Side-chain replacements in a minibinder for the flagellar chaperone FliS

The target was the flagellar secretion chaperone FliS from Gammaproteobacteria: MNAQVALRGYNNVKVDAGVAGASAHGLIQMLYDGLLERMAQLKGAIEQKNIELKHLKVNQATSIVLGLREALDSNQGDELAARLDSLYDYIQRQLWKAHVNDSPEVVDECVTLVVEISSAWREISSNAH

The starting binder had this sequence: MLIEKIKKILENFYDKGAEKITEIIEKNGGELTDKTFDEILEVERELFKETQKEIEEEIKKEQ

Predicted starting complex, target first:
């Protein structure tokens, strides 16, 4: 899937290439950054067999993914928005699977997907001048 | 700094979200069923909308 094409689903989140990432674009980027950090912490908690931290981090990551889904405007009937929403649904299901099965490999899969999306999202802002 | 204020607001969002997810899962016997997930989804959507309003208010203060 071409991440730049899928990211058009954020059309009603107005992109502001201006100040400091205070715009909707910056909000989404901060959510991706927070998600990546929480998934790294989840993987570490799985590897350390730290059950309490594992629960905290998977739930924090899930909350961030659900925020990304709420920011997504699927009401415009855009098939690309629906594809991105399905990708987020897949990611949150895989994060739960990683938690239940103590599988750092499944966390790595989620990280790879989010890195691709986050990089495409950042590229959109850098190309806006 | 506006960026640091927004980061703090977002951190509060997913910290509160994680707390609510924990509560909902425990209420439903520790399982993440489709029904449990639907409940989580609705709670998190509302929490994020409130978070967006808080961020918008913070941005207005800097203008």
């Amino acid at each position: 899937m071409n991440a730049q094409v899928a990211l058009r689903g954020y059309n009603n989140v107005k992109v502001d290439a201006g100040v400091a990432g205070a715009s909707a674009h910056g909000l989404i980027q901060m959510l991706y950054d927070g998600l990546l950090e929480r998934m790294a912490q989840l993987k570490g908690a799985i590897e350390q067999k730290n059950i309490e931290l594992k629960h905290l981090k998977v739930n924090q990551a899930t909350s961030i993914v659900l925020g990304l889904r709420e920011a997504l405007d699927s009401n415009q009937g855009d098939e690309l928005a629906a594809r991105l929403d399905s990708l987020y649904d897949y990611i949150q299901r895989q994060l739960w699977k990683a938690h239940v099965n103590d599988s750092p490999e499944v966390v790595d899969e989620c990280v790879t997907l989010v890195v691709e999306i986050s990089s495409a999202w950042r590229e959109i802002s850098s190309n806006a001048h | 700094m506006l960026i640091e204020k927004i980061k703090k607001i977002l951190e509060n969002f997913y910290d509160k979200g994680a707390e609510k997810i924990t509560e909902i899962i425990e209420k439903n016997g520790g399982e993440l069923t489709d029904k449990t997930f639907d409940e989580i989804l609705e709670v998190e959507r509302e929490l994020f909308k409130e978070t967006q309003k808080e961020i918008e208010e913070e941005i207005k203060k800097e203008q």

All structures and outcomes here were computed rather than measured, and real binding may differ.

The first mutant, I6R+Y14L, was a far poorer predicted binder than the starting design. In the binder's first helix, Ile6 had touched target Ala22, while Tyr14 had lain against target Arg38, Gln60 and Ile64 and hydrogen-bonded to the arginine. The mutant could not be placed reliably on FliS. Leucine lacks tyrosine's reach and hydroxyl, and arginine puts a charge at a nonpolar contact, so either replacement could have been responsible.

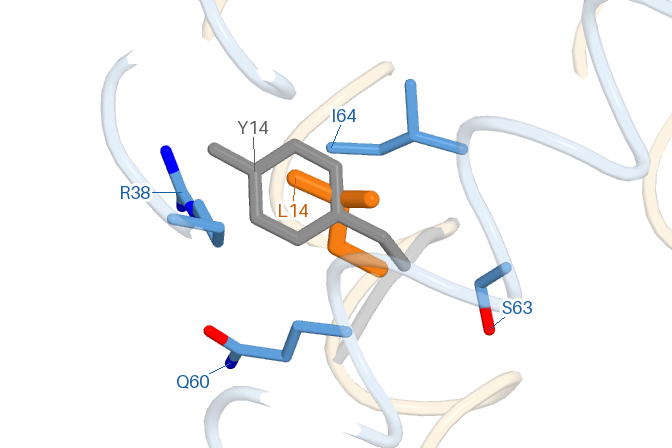
Y14L beside target Arg38, Gln60 and Ile64, with the old side chain gray, the new one orange and target residues blue. Throughout, dashed lines are the polar contacts of just the one model drawn; the text follows the consensus of the predictions, so the two can differ.

A18K+F48L was predicted to be severely damaging. Binder Ala18 had sat against target Asn59 and Gln60, and Phe48, in the second helix, had covered target Leu31, Gly67, Glu70 and Ala71. No dependable arrangement of the complex emerged. Lysine may have crowded the first site, or leucine may have underfilled the second.

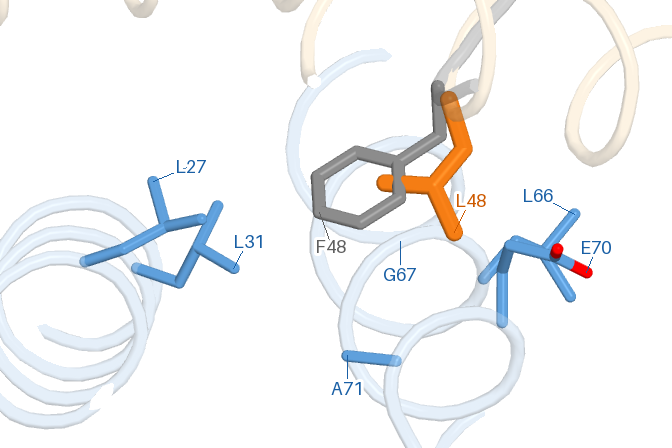
F48L laid onto the earlier design's pose, near target Leu31, Gly67, Glu70 and Ala71.

With F13Q alone, the modelled interaction became much weaker. The ring of binder Phe13 had rested on target Ser63 and Gly67, and without it the binder's position was uncertain. Such small residues leave a helix surface open to a flat hydrophobic group, a role that flexible, polar glutamine probably could not fill.

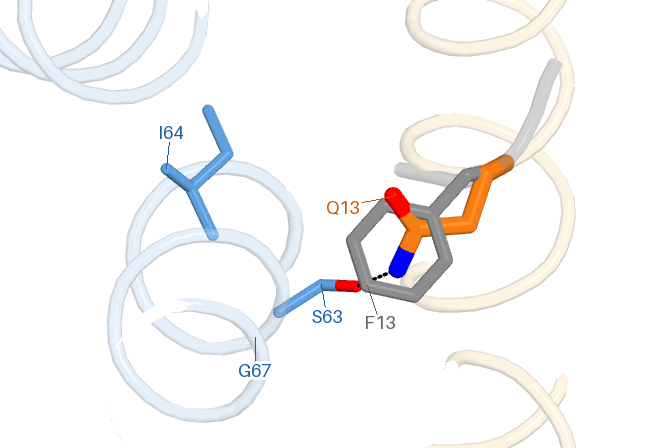
F13Q beside target Ser63, Ile64 and Gly67.

F48W was predicted to be advantageous and became the incumbent, the design on which further mutants were built. Tryptophan retained the phenylalanine's contacts with target Leu31, Gly67, Glu70 and Ala71. Elsewhere, binder Ile59 reached target Val15, and binder Lys49 left target Glu70. The broader ring plausibly covered the same patch more fully.

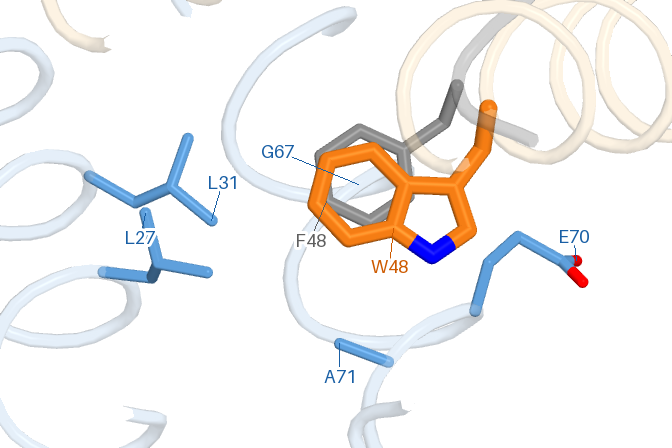
F48W among target Leu27, Leu31, Gly67, Glu70 and Ala71.

The modelled interaction grew stronger with L32R+E44I, and both replacements were carried forward. In the binder's loop, Arg32 lay against target Trp96 as leucine had. Binder Ile44 gave up the glutamate's hydrogen bond to target Ser63 but still touched that serine and Leu66. Binder Trp48 also reached target Leu27, although some contacts lapsed, including the hydrogen bond from binder Tyr14 to target Arg38. Arginine pairs well with aromatic rings, and isoleucine may have spared the cost of burying a charge, but their contributions could not be separated.

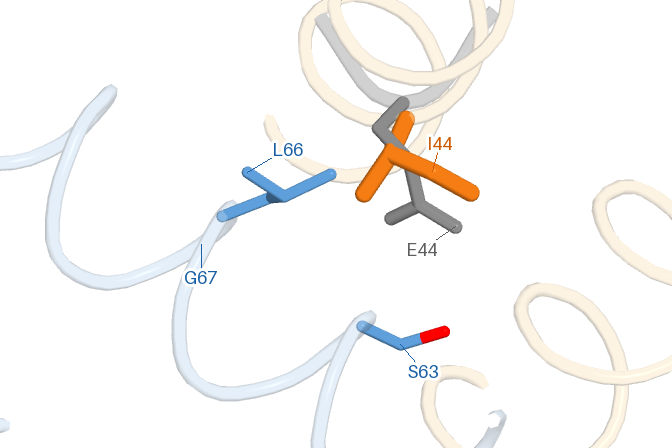
E44I beside target Ser63, Leu66 and Gly67.

I6E+I59V yielded a much poorer predicted binder than the incumbent. Binder Ile6 had only grazed target Leu27 and Met30, as binder Ile59 had target Val19, yet the mutant had no trustworthy placement. Such light contacts did not explain the size of the loss, though a charge near that hydrophobic patch may have contributed.

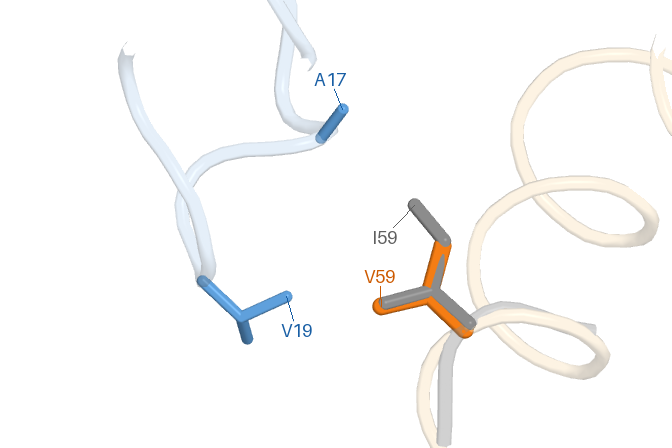
I59V laid onto the earlier design's pose, near target Ala17 and Val19.

K7E was predicted to be highly damaging. Binder Lys7 had leaned on target Met30, whereas glutamate found no lasting partner. The binder shifted on the target, and its Tyr14 came against target Gly34. Lysine's longer hydrocarbon stem may have suited the methionine better, although the reversal of charge could also have mattered.

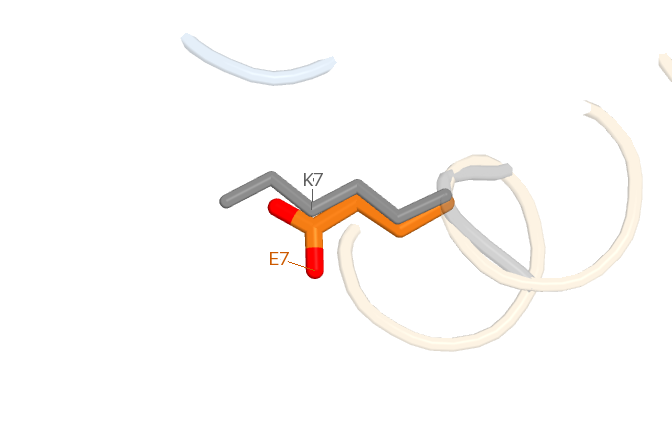
K7E with the old binder laid onto the new pose, where no target residue is close enough to be drawn.

The modelled interaction weakened sharply with I44R. The arginine still touched target Leu66 but no longer Ser63. Binder Arg32 gained a hydrogen bond to target Asn59, while binder Asp34 lost a salt bridge to target Arg93 and binder Lys7 left target Met30. Together with the earlier removal of glutamate, this suggested that position 44 preferred a compact, uncharged side chain.

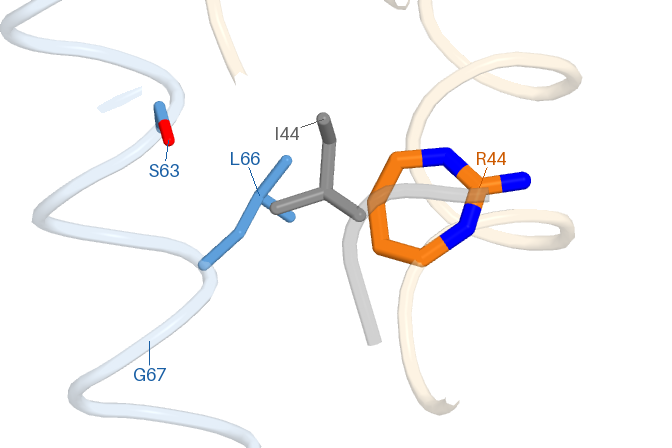
I44R beside target Ser63, Leu66 and Gly67.

T22V+E56D was a far poorer predicted binder. Binder Thr22 had hydrogen-bonded to target Asn59, while binder Glu56 had merely brushed target Ala17. How the mutant sat on FliS was left unresolved. Valine resembles threonine in shape but has no hydroxyl, making the hydrogen bond a plausible cause, though the aspartate could not be excluded.

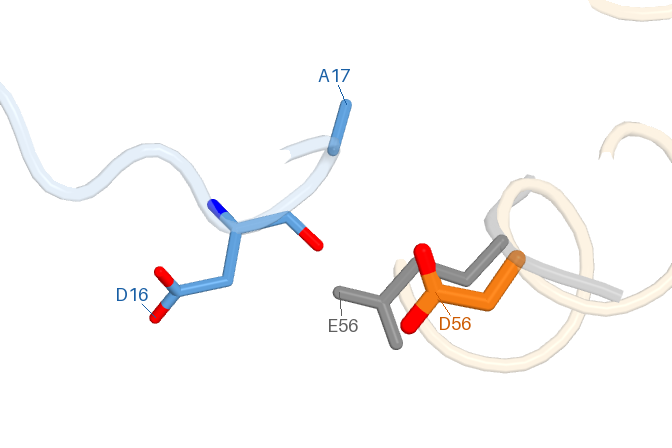
E56D laid onto the earlier design's pose, near target Asp16 and Ala17.

L41R proved a better predicted binder and became the incumbent. Like the leucine before it, binder Arg41 lay against target Leu66, but it also formed salt bridges with target Glu70 and Asp85. Its stem thus preserved the nonpolar contact while its tip reached acidic partners. This apparently outweighed its closeness to the positively charged target Arg69 and the loss of contact between binder Ile44 and target Ser63.

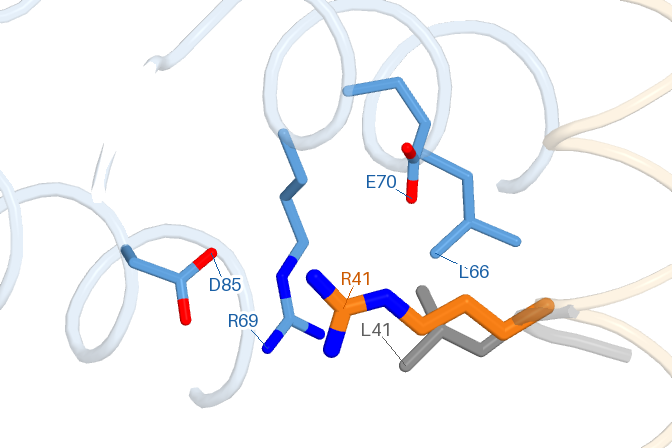
L41R among target Leu66, Arg69, Glu70 and Asp85.

E56T was predicted to be tolerated, and the incumbent stayed in place. Binder Glu56 had no persistent partner in that design, whereas threonine hydrogen-bonded to the backbone of target Gly18. An exposed bond of this kind may gain little, because it displaces similar bonds to water.

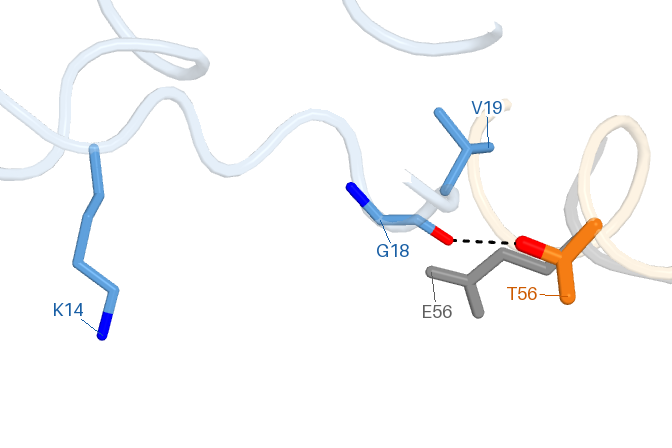
E56T near target Lys14, Gly18 and Val19.

Q63S left the modelled interaction essentially unchanged and was not adopted. Gln63, at the binder's C-terminus, had only skimmed target Val19, and the shorter serine made no regular contact. There was probably little to lose at this position.

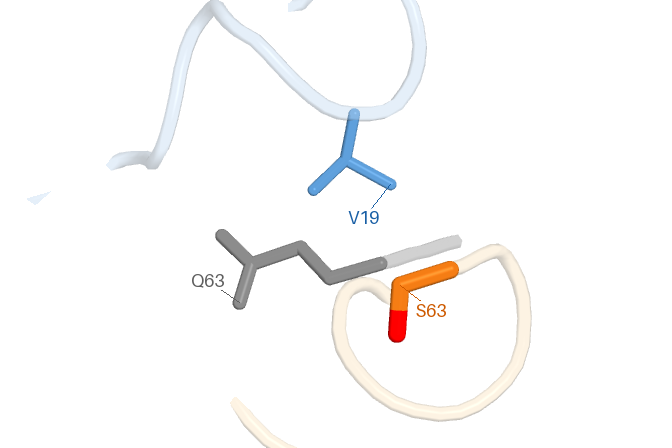
Q63S near target Val19.

With D34Y, the modelled interaction became weaker. Asp34, in the binder's second helix, had formed a salt bridge with target Arg93, but tyrosine did not settle against the target. The hydrogen bond from binder Arg32 to target Gln92 disappeared too. The acidic group seemed to help secure this end of the interface.

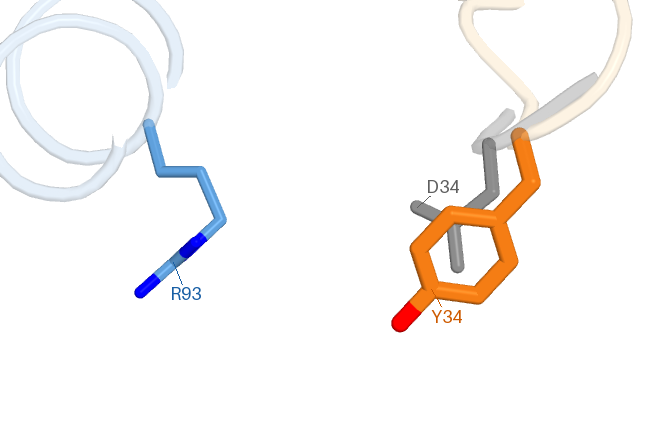
D34Y beside target Arg93.

R45K was about as good a predicted binder as the incumbent, which was retained. Binder Arg45 had both lain against target Glu70 and formed a salt bridge with it, while lysine kept only the packing. The bridge may have been dispensable because the positive charge remained and binder Arg41 also paired with that glutamate.

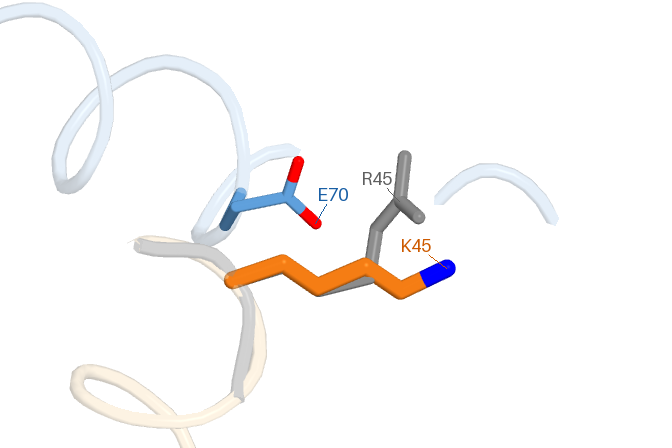
R45K beside target Glu70.

L2F was predicted to be tolerated but brought no advantage and was set aside. Neither leucine nor phenylalanine at this N-terminal binder position held on to the target, and binder Ile59 lost touch with target Val19. The added ring apparently had no surface to engage.

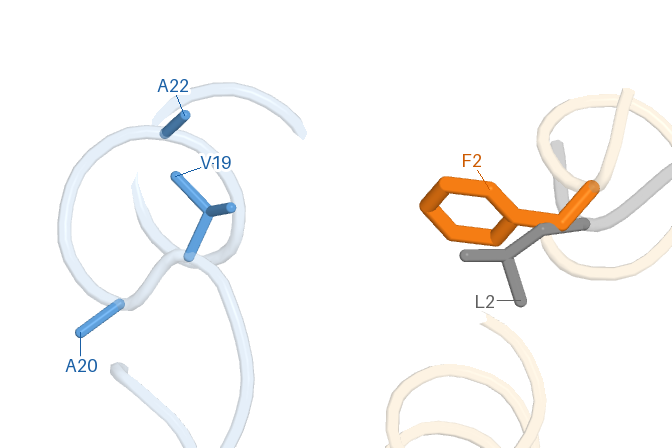
L2F near target Val19, Ala20 and Ala22.

L10P+D15E made the modelled interaction far weaker. Binder Leu10 had spanned target Leu27 and Met30, but proline reached only Leu27. Binder Asp15 had hydrogen-bonded to target Gln60, which the longer glutamate hardly met, and binder Tyr14 left target Leu31. Proline lacks the backbone NH needed within a helix and was the likelier culprit, though neither replacement was tested alone.

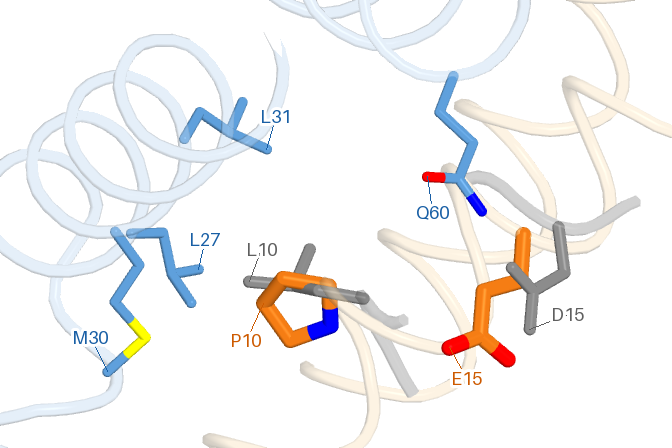
L10P+D15E beside target Leu27, Met30, Leu31 and Gln60.

Y14H+I40L was predicted to be strongly damaging. Binder Tyr14 had contacted target Leu31, Arg38, Gln60 and Ile64, of which histidine kept only Ile64. Binder position 40 remained at the fringe of target Leu66 with either side chain. Binder Phe37 exchanged target Leu66 for Arg93, and binder Arg32 lost its bond to target Gln92. The smaller ring at position 14 was a reasonable suspect, but the leucine may have contributed.

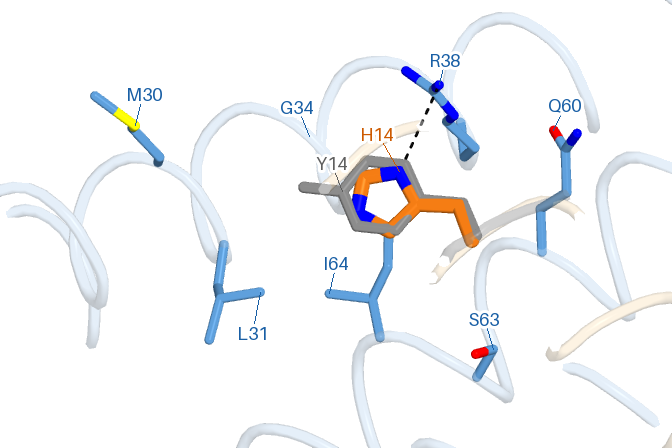
Y14H among target Leu31, Arg38, Gln60 and Ile64.

L2Q+L10I was predicted to be tolerated, without displacing the incumbent. Binder position 2 remained free of the target, and Ile10 preserved the leucine's contacts with target Leu27 and Met30. Binder Tyr14 regained its hydrogen bond to target Arg38 while leaving Leu31. Position 10 therefore seemed to accept either aliphatic shape.

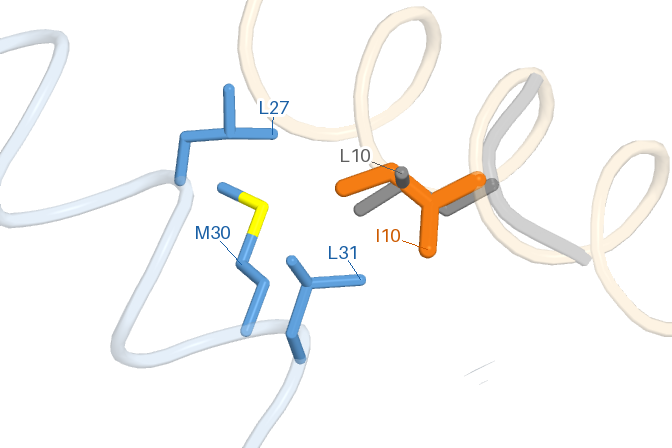
L10I beside target Leu27, Met30 and Leu31.

F13L+A18L gave a much poorer predicted binder. Binder Phe13 had covered target Ser63 and Gly67, and binder Ala18 had fitted against target Asn59 and Gln60. The mutant adopted no convincing position on FliS. Losing the ring echoed F13Q, and leucine may have been too bulky at position 18, although enlargement there was never tested by itself.

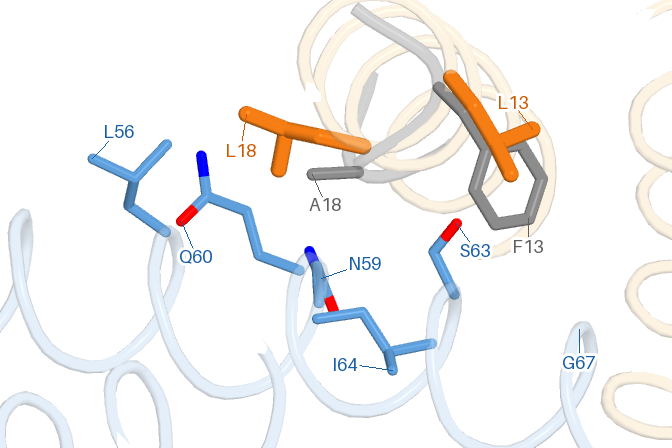
F13L+A18L near target Asn59, Gln60, Ser63 and Gly67.

The best design overall was L32R+L41R+E44I+F48W, a far better predicted binder than the starting design, with a confidently modelled interface.

Its sequence was: MLIEKIKKILENFYDKGAEKITEIIEKNGGERTDKTFDEIREVIRELWKETQKEIEEEIKKEQ

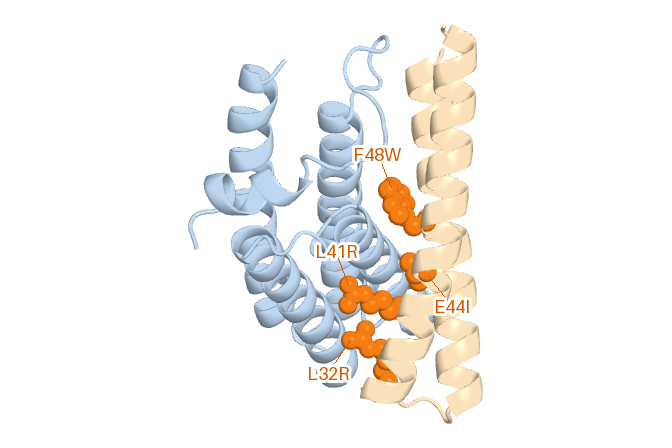
The whole final complex, with the target pale blue, the binder pale orange and the side chains that differ from the start shown as orange spheres.

The predictions favored a binder that covered the FliS helices with aromatic side chains: Phe13 over target Ser63 and Gly67, Trp48 over target Leu27, Leu31, Gly67 and Glu70, and, on less direct evidence, Tyr14 against target Leu31, Arg38, Gln60 and Ile64. Aliphatic residues suited the surrounding positions, with binder Leu10 or Ile10 against target Leu27 and Met30, and binder Ile44 against target Leu66.

Charge was favored where it found a partner, as with binder Arg41 at target Glu70 and Asp85, and binder Asp34 at target Arg93. Binder Arg32 lay on target Trp96, and either arginine or lysine served at binder position 45. The small binder Ala18 and the hydrogen bonds from binder Asp15 and Thr22 to target Gln60 and Asn59 appeared worth keeping, though they were altered only in combinations. Binder positions 2, 56 and 63 offered some freedom but no gain.

The predictions argued against glutamine at binder position 13, glutamate at 7, arginine at 44 and tyrosine at 34. On the evidence of paired replacements, they also discouraged smaller side chains at 14 and 48, bulk at 18, charge at 6 and proline within the first helix.